Biochemist: Two sequences to begin with. The target is RNA 2',3'-cyclic phosphodiesterase from Terriglobia, possibly a single domain of it.
Target: MRLFTGIDLAPEILLRLERLITALRPEALIKWSPLDNLHVTIKFIGEWPESDLDRLHEVLASLPPREPFSVEIRDLGWFPNEGSPRVLWAGIHGGEALESLAQDVEQRLETLGINKEGRVFAPHLTLARIKNPVPLQRLRQKVREMQPAALGHFSVSRFVLFRSEPGSNASIYRRLREYALEPTESALAARNA
Starting binder, an 80-residue minibinder: DDDDDEEISEEVLRKFLKQLKNSPQYKKLYKQFKKKLSQNKDGTFTITEIFDILANFFGDDDDDYYDISDELLSIYRELQ

A model of the two together, with the target as the first chain:
């Protein structure tokens, strides 16, 4: 099975991204991400045997309790660069809380032999992909006019184990498990007092 | 025009190829990268060369092209 961990987007963010993509789509003939596929990857796992899925679930469920946190979607970028781009992405800003979650997920997965080292966690949200040369001047201009692109904030209260499967027009991302972020007992007691 | 033939760092390439090597469904793609790499004088690829290999290997509307492109982008950004 081809697996990764990630974060789903809130419905209000998906609405804003739908409006953004709709505004940009006429400017170039490129492959835009389906709304159902929009997500933020925390850690790629890659190929994983189905017979070991319970071990993976147990390890991911063992993450320490932590408060839900806010993530901002802000700015648009190109990969590798604006001159010869292959990806158009949106920036993801979740500060120390998001970085801590990614670090803990990586550490738990390492206990299963899922190696990683990626020093600085640099999350992104892929909006579109450019496979073949096409005219991009209008799209580049439109993207520049939208910068800085403030696309909203949302609360992260869980992360997800995804399976990537082939689809007829786009990959199907199945949610195999969700892992709630559960506040500590001390934080819950304070909130209820 | 600007120079958009930036070579990928050896560490980014190594991590990317390792992920392909460890995926049974990408064994053929991994072998293509290794064959092409042995023909390159500098022991690496430009970013354009990587995407051209991916684009030629996968057909139109092949979702694996897009998933692998995301994986490459993640590795690249984390090692910057």
């Amino acid at each position: 099975m081809r697996l990764f961990t990630g974060i789903d987007l809130a419905p209000e963010i998906l609405l804003r991204l739908e409006r953004l993509i709709t505004a940009l789509r006429p400017e170039a003939l490129i492959k835009w991400s389906p709304l159902d596929n929009l997500h933020v990857t925390i850690k790629f796992i890659g190929e994983w045997p189905e017979s070991d899925l319970d071990r993976l679930h147990e390890v991911l469920a063992s993450l320490p309790p932590r408060e839900p946190f806010s993530v901002e979607i802000r700015d648009l970028g190109w990969f590798p660069n604006e001159g010869s781009p292959r990806v158009l992405w949106a920036g993801i800003h979740g500060g120390e809380a998001l970085e801590s979650l990614a670090q803990d997920v990586e550490q738990r997965l390492e206990t299963l032999g899922i190696n990683k080292e990626g020093r600085v966690f640099a999350p992104h949200l892929t909006l579109a992909r450019i496979k073949n040369p096409v005219p991009l001047q209008r799209l580049r201009q439109k993207v520049r006019e939208m910068q800085p692109a403030a696309l909203g904030h949302f609360s992260v209260s869980r992360f997800v184990l995804f399976r990537s499967e082939p689809g007829s027009n786009a990959s199907i991302y199945r949610r195999l498990r969700e892992y709630a972020l559960e506040p500590t007992e001390s934080a819950l007691a304070a909130r209820n007092a | 025009d600007d120079d958009d033939d930036e070579e990928i760092s050896e560490e980014v390439l190594r991590k990317f190829l390792k992920q392909l090597k460890n995926s049974p469904q990408y064994k053929k793609l991994y072998k293509q990268f290794k064959k092409k790499l042995s023909q390159n004088k500098d022991g690496t690829f430009t970013i354009t060369e990587i995407f051209d290999i991916l684009a030629n290997f996968f057909g139109d509307d092949d979702d694996d092209y897009y998933d692998i492109s995301d994986e490459l982008l993640s590795i690249y950004r984390e090692l910057q």
What does the site look like?

Structural biologist: It mixes greasy and charged surface. The target offers F44, F79, V87 and W89 for packing, ringed by the basic residues R2, K31, R86, R119, R129 and K131. The binder covers it with helix 1, the loop after it, helix 3 and above all helix 4, which is rich in acids. Structures and binding changes alike come from a prediction model; nothing here is measured in a lab.

Biochemist: The first variant carries four helix 4 mutations: D63->N, D70->N, L73->W and Y76->I. What do those residues do in the template?

Structural biologist: D63 hydrogen-bonds around the target's S171, D70 pairs with its R129, L73 sits among F79, V87, W89 and H124, and Y76 packs on F79. The variant is predicted to be strongly deleterious, and the model no longer places the binder reliably. Losing D70's charge opposite R129 may contribute, but four mutations arrive together. The template stays.

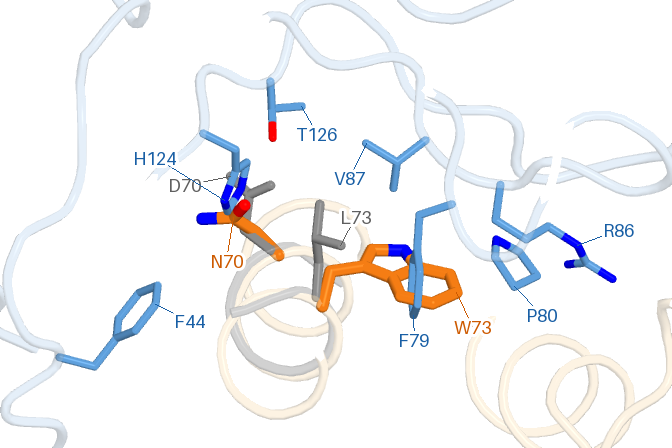
Close-up of L73->W and D70->N laid onto the earlier pose, with the old side chains gray, the new ones orange and target residues including F79, V87, H124 and T126 blue. The close-ups each come from a single predicted structure, whose polar contacts are dashed; the text goes by what most predictions agree on, which may be fewer bonds.

Biochemist: Next, Q19->W on helix 1. What does Q19 reach?

Structural biologist: Very little, just the edge of the target's F44. The mutation is predicted to be beneficial, so W19 enters the template. It now packs on F44, probably because a large aromatic covers that ring better than glutamine. This outweighs some modelled losses, including the D52 salt bridge with the target's R86.

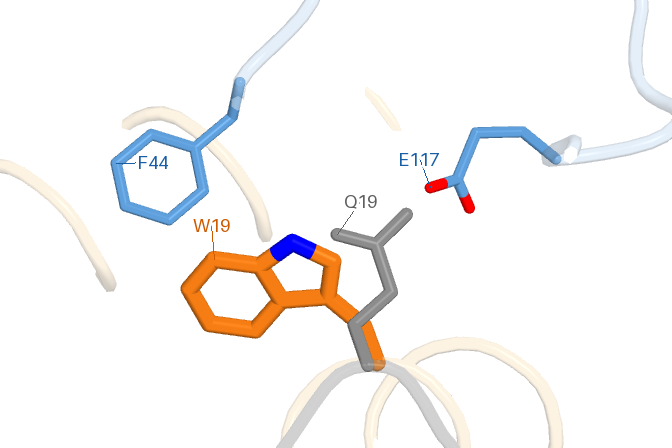
Close-up of Q19->W, with the old binder laid onto the new pose, near target residues F44 and E117.

Biochemist: Then I47->D on helix 3 together with E78->I near the end of helix 4?

Structural biologist: I47 packs on the target's F79 and P80. E78 lies along R119 to A122 and forms a salt bridge with R119. Predicted affinity decreases sharply, with no dependable pose left, and the template is unchanged. A charged aspartate probably suits the surface of F79 and P80 poorly, though this pair can't be separated.

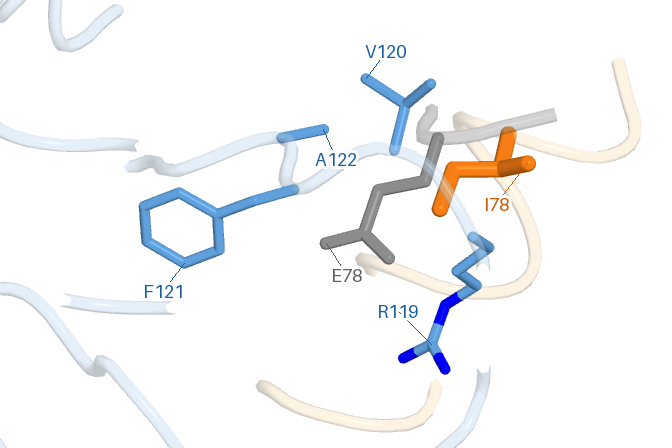
Close-up of E78->I near target residues R119, V120, F121 and A122.

Biochemist: G59->W puts a big side chain in the loop before helix 4. What is G59's job?

Structural biologist: Its backbone hydrogen-bonds to the target's K131. The variant is predicted to destabilize the complex severely, and the model loses its confident placement. The likely reason is bulk: tryptophan may not fit where glycine lets the loop come close. We keep G59.

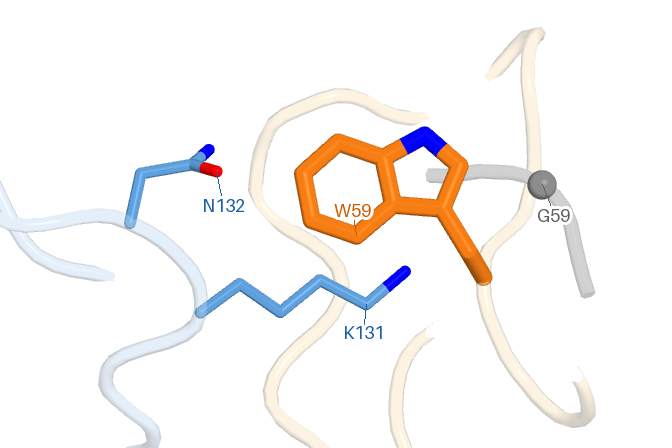
Close-up of G59->W, laid onto the earlier pose, near target residues K131 and N132.

Biochemist: What about K15->L on helix 1 with F51->H on helix 3?

Structural biologist: K15 hydrogen-bonds to the backbone of the target's E117 and packs on R119, while F51 packs on F79 and R86. The modelled interaction gets weaker, so neither mutation is kept. L15 finds no lasting partner, and H51 keeps R86 but loses F79. Histidine is more polar than phenylalanine, which may suit F79 less, but the two effects are not isolated.

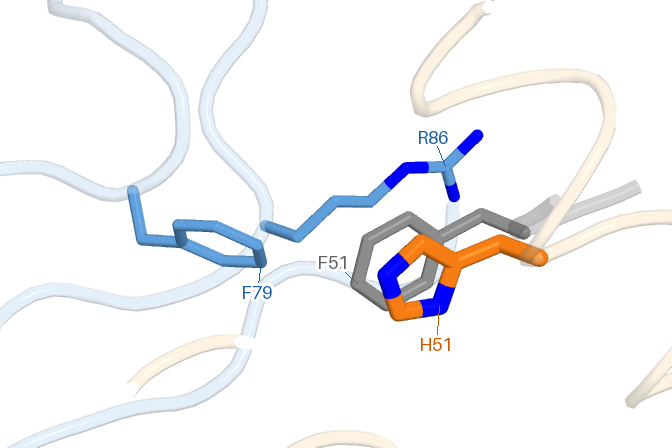
Close-up of F51->H near target residues F79 and R86.

Biochemist: Another helix 4 set: D63->E, D64->Y, D67->K and L73->I?

Structural biologist: In the current template, D63, D64 and D67 all form salt bridges with the target's R2, and L73 fills the pocket of F79, V87, W89 and H124. The combination is predicted to be strongly deleterious, again without a trustworthy pose, and is dropped. K67 would set positive charge against R2, a plausible part of the trouble, but no single mutation can be blamed.

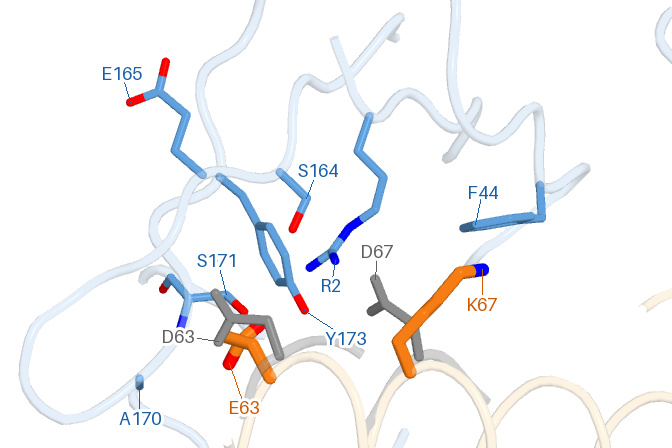
Close-up of D63->E and D67->K, laid onto the earlier pose, near target residues including R2, F44 and S171.

Biochemist: Now position 78 by itself, E78->S. That puts the R119 salt bridge at stake?

Structural biologist: Yes, along with packing on the target's V120, F121 and A122. Even so, the mutation is predicted to be beneficial, and S78 joins the template. It keeps only light packing on R119, while D62 gains a salt bridge with the target's K131. The contacts don't really explain the gain.

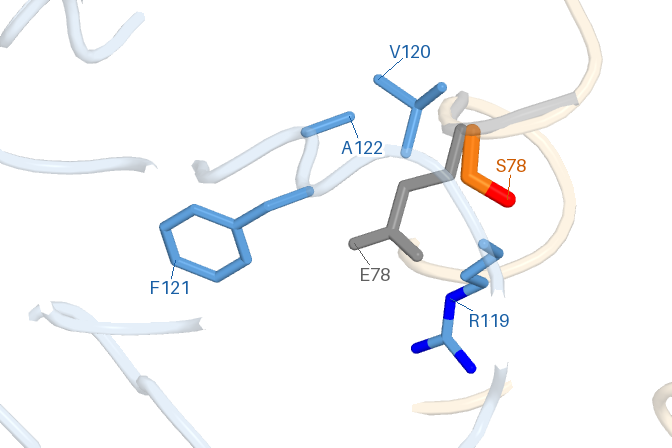
Close-up of E78->S near target residues R119, V120, F121 and A122.

Biochemist: Next door, R77->L?

Structural biologist: R77 packs on the target's W89 and A122 and hydrogen-bonds to the backbone of A122 and P123. Predicted affinity increases with leucine, which is carried forward. L77 packs on W89 and H124, and a greasy side chain probably suits W89 better than a charged one.

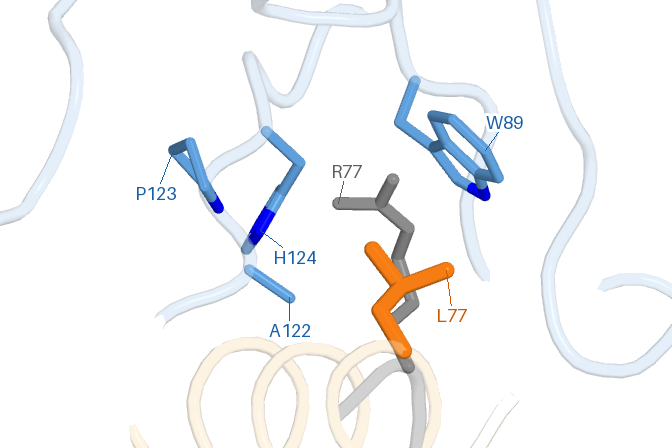
Close-up of R77->L near target residues W89, A122, P123 and H124.

Biochemist: And N22->L, at the end of helix 1?

Structural biologist: N22 packs on the target's N115. The swap is predicted to be neutral, so asparagine stays. L22 rests on the same residue, which may be why little changes.

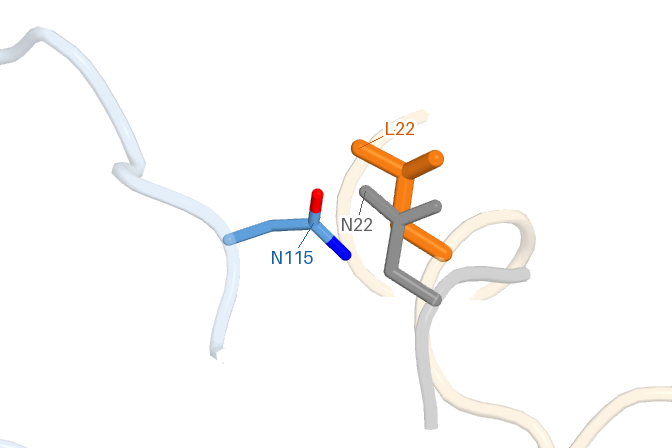
Close-up of N22->L near target residue N115.

Biochemist: A double variant follows: S23->F in the loop after helix 1 and T48->N on helix 3.

Structural biologist: S23 has no steady contact, and T48 only grazes the target's R86. Together the mutations are predicted to stabilize the complex, and both enter the template. F23 packs on F44. N48 hydrogen-bonds to R86 and to the backbone of S84, and the D52 salt bridge with R86 returns. Aromatic packing and added polar contacts could each help; their shares are unknown.

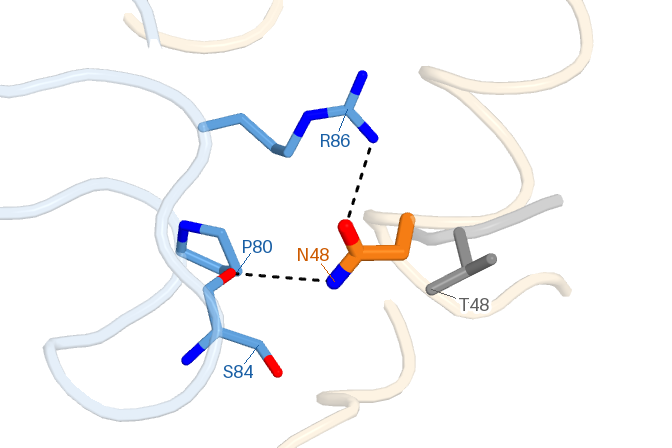
Close-up of T48->N near target residues P80, S84 and R86.

Biochemist: L73->V trims a central helix 4 residue. Does the pocket notice?

Structural biologist: L73 touches the target's F79, V87, W89 and H124. The modelled interaction stays about as strong, and leucine is retained. V73 gives up W89 but keeps the other three, perhaps because valine is smaller yet still hydrophobic.

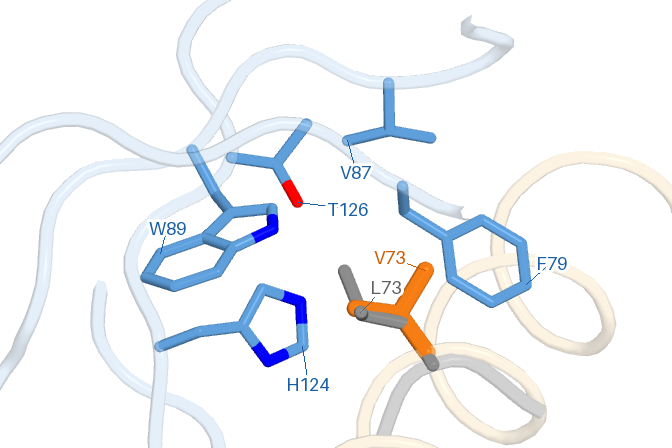
Close-up of L73->V near target residues including F79, V87, W89 and H124.

Biochemist: Back to position 78, with S78->V?

Structural biologist: S78 just brushes the target's V120 and A122. Valine is predicted to be deleterious, so serine remains. V78 actually packs more, on V120, F121 and A122, but E71 loses its salt bridge with the target's R119. That lost charge pairing may matter more than the added packing.

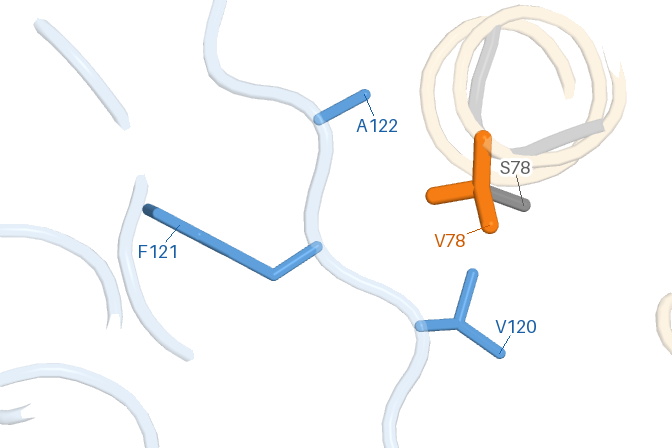
Close-up of S78->V near target residues V120, F121 and A122.

Biochemist: And S78->E, restoring the original glutamate in the newer background?

Structural biologist: Starting from the same light contacts, this one is predicted to be neutral, and the template keeps S78. E78 packs on the target's V120, but its old salt bridge with R119 doesn't reappear, which may be why nothing is gained.

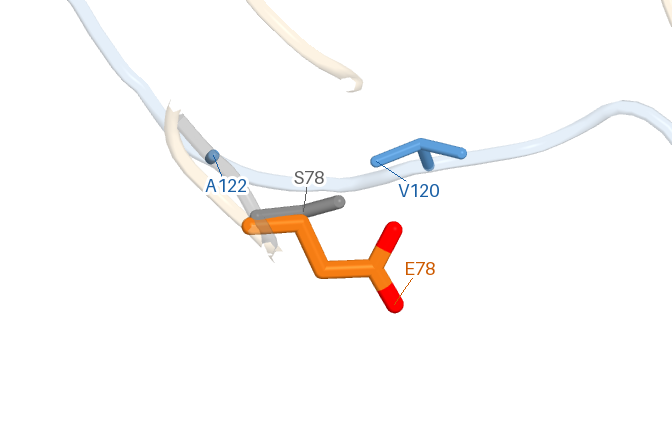
Close-up of S78->E near target residues V120 and A122.

Biochemist: Could an aromatic do better beside W89? The variant is L77->F.

Structural biologist: L77 packs on the target's W89 and H124, and F77 does the same. No real change in affinity is predicted, so leucine stays. Both side chains are hydrophobic, and the extra size seems to buy nothing, with L73 losing its own contact with W89.

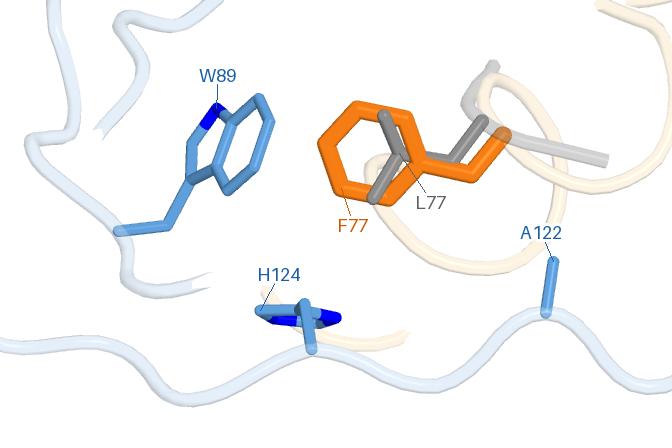
Close-up of L77->F near target residues W89, A122 and H124.

Biochemist: Four at once: E6->D, Q25->L, Y65->E and D70->H?

Structural biologist: E6, Q25 and Y65 make only marginal contacts. D70 hydrogen-bonds to the target's T126 and forms a salt bridge with R129. The complex is predicted to be strongly destabilized, and the template stands. D6 gains a hydrogen bond to N81, while H70 turns to T41 and H124. Giving up the acid opposite R129 is a likely cost, though not one isolated here.

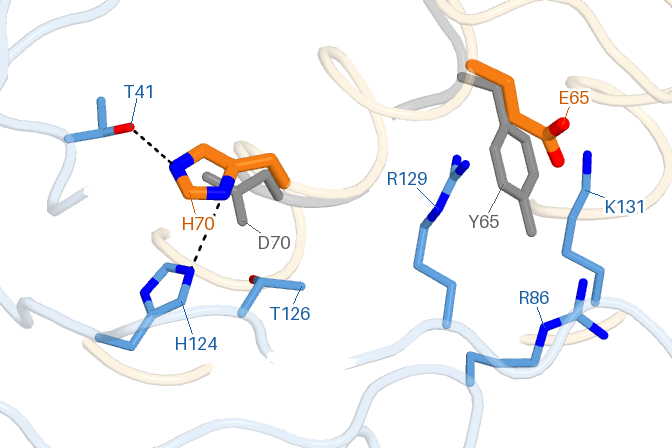
Close-up of D70->H and Y65->E near target residues including T41, H124, T126, R129 and K131.

Biochemist: Another foursome: D1->S, K34->I, D63->E and Y66->D.

Structural biologist: D1 and K34 touch nothing on the target. D63 packs on its R2 and hydrogen-bonds to S171, and Y66 packs on R129. The set is predicted to be beneficial, and all four are carried forward. E63 packs on R2 and P166. D66 forms salt bridges with R129 and K131 and hydrogen-bonds to S171. New negative charge between two basic residues is the plausible source, but the credit belongs to the group.

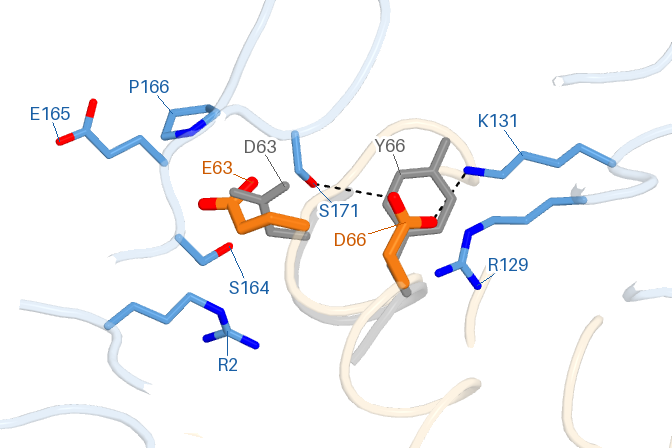
Close-up of D63->E and Y66->D near target residues including R2, R129, K131, P166 and S171.

Biochemist: Last, K41->P, in the loop after helix 2?

Structural biologist: K41 has no steady contact with the target, and neither does P41. The mutation is predicted to be neutral, as fits a position away from the interface, so K41 stays.

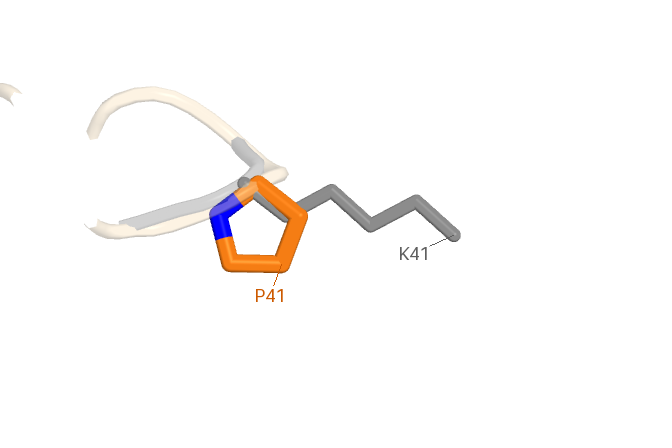
Close-up of K41->P, with no target residue close enough to be drawn.

Biochemist: So which design finishes on top?

Structural biologist: The template that gained S1, I34, E63 and D66. Its predicted affinity is far higher than the starting binder's, and its modelled interface is confident.
Final binder: SDDDDEEISEEVLRKFLKWLKNFPQYKKLYKQFIKKLSQNKDGTFTINEIFDILANFFGDDDEDYDDISDELLSIYLSLQ

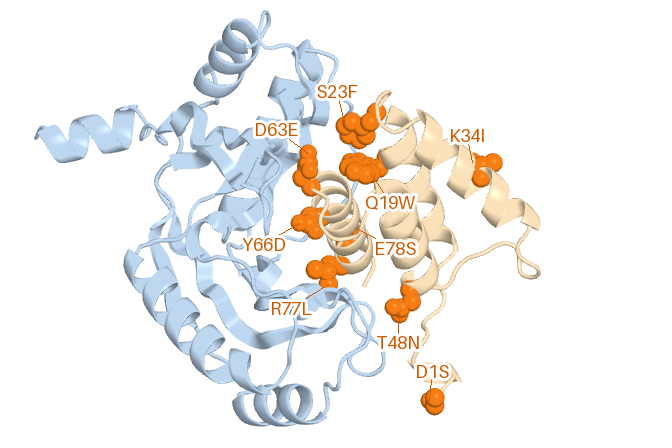
The whole final complex, with the target pale blue, the binder pale orange and the side chains that differ from the start shown as orange spheres.

Biochemist: What does this target want from a binder, then?

Structural biologist: The predictions favor aromatics over the target's F44: W19 helps alone, F23 only as part of a pair. Around F79 and W89 they favor hydrophobic side chains. At 77, leucine beats arginine and phenylalanine matches it; at 73, leucine and valine are equivalent. I47 and F51 also belong to this greasy core, and their polar replacements fail, though always in company.

Biochemist: And the charged rim?

Structural biologist: Acids suit it: D64 and D67 facing R2, D52 facing R86, and D66 and D70 facing R129. Both variants that remove the acid at 70 fall sharply, but each carries other mutations. At 63, glutamate appears in one failing set and one successful set, so it is tolerated in the right context.

Biochemist: What should a designer avoid?

Structural biologist: Bulk at G59, positive charge near R2, and valine at 78, where serine is favored and glutamate is no better. Positions 22 and 41 look permissive for the one swap tried at each. All of this remains prediction until someone measures binding.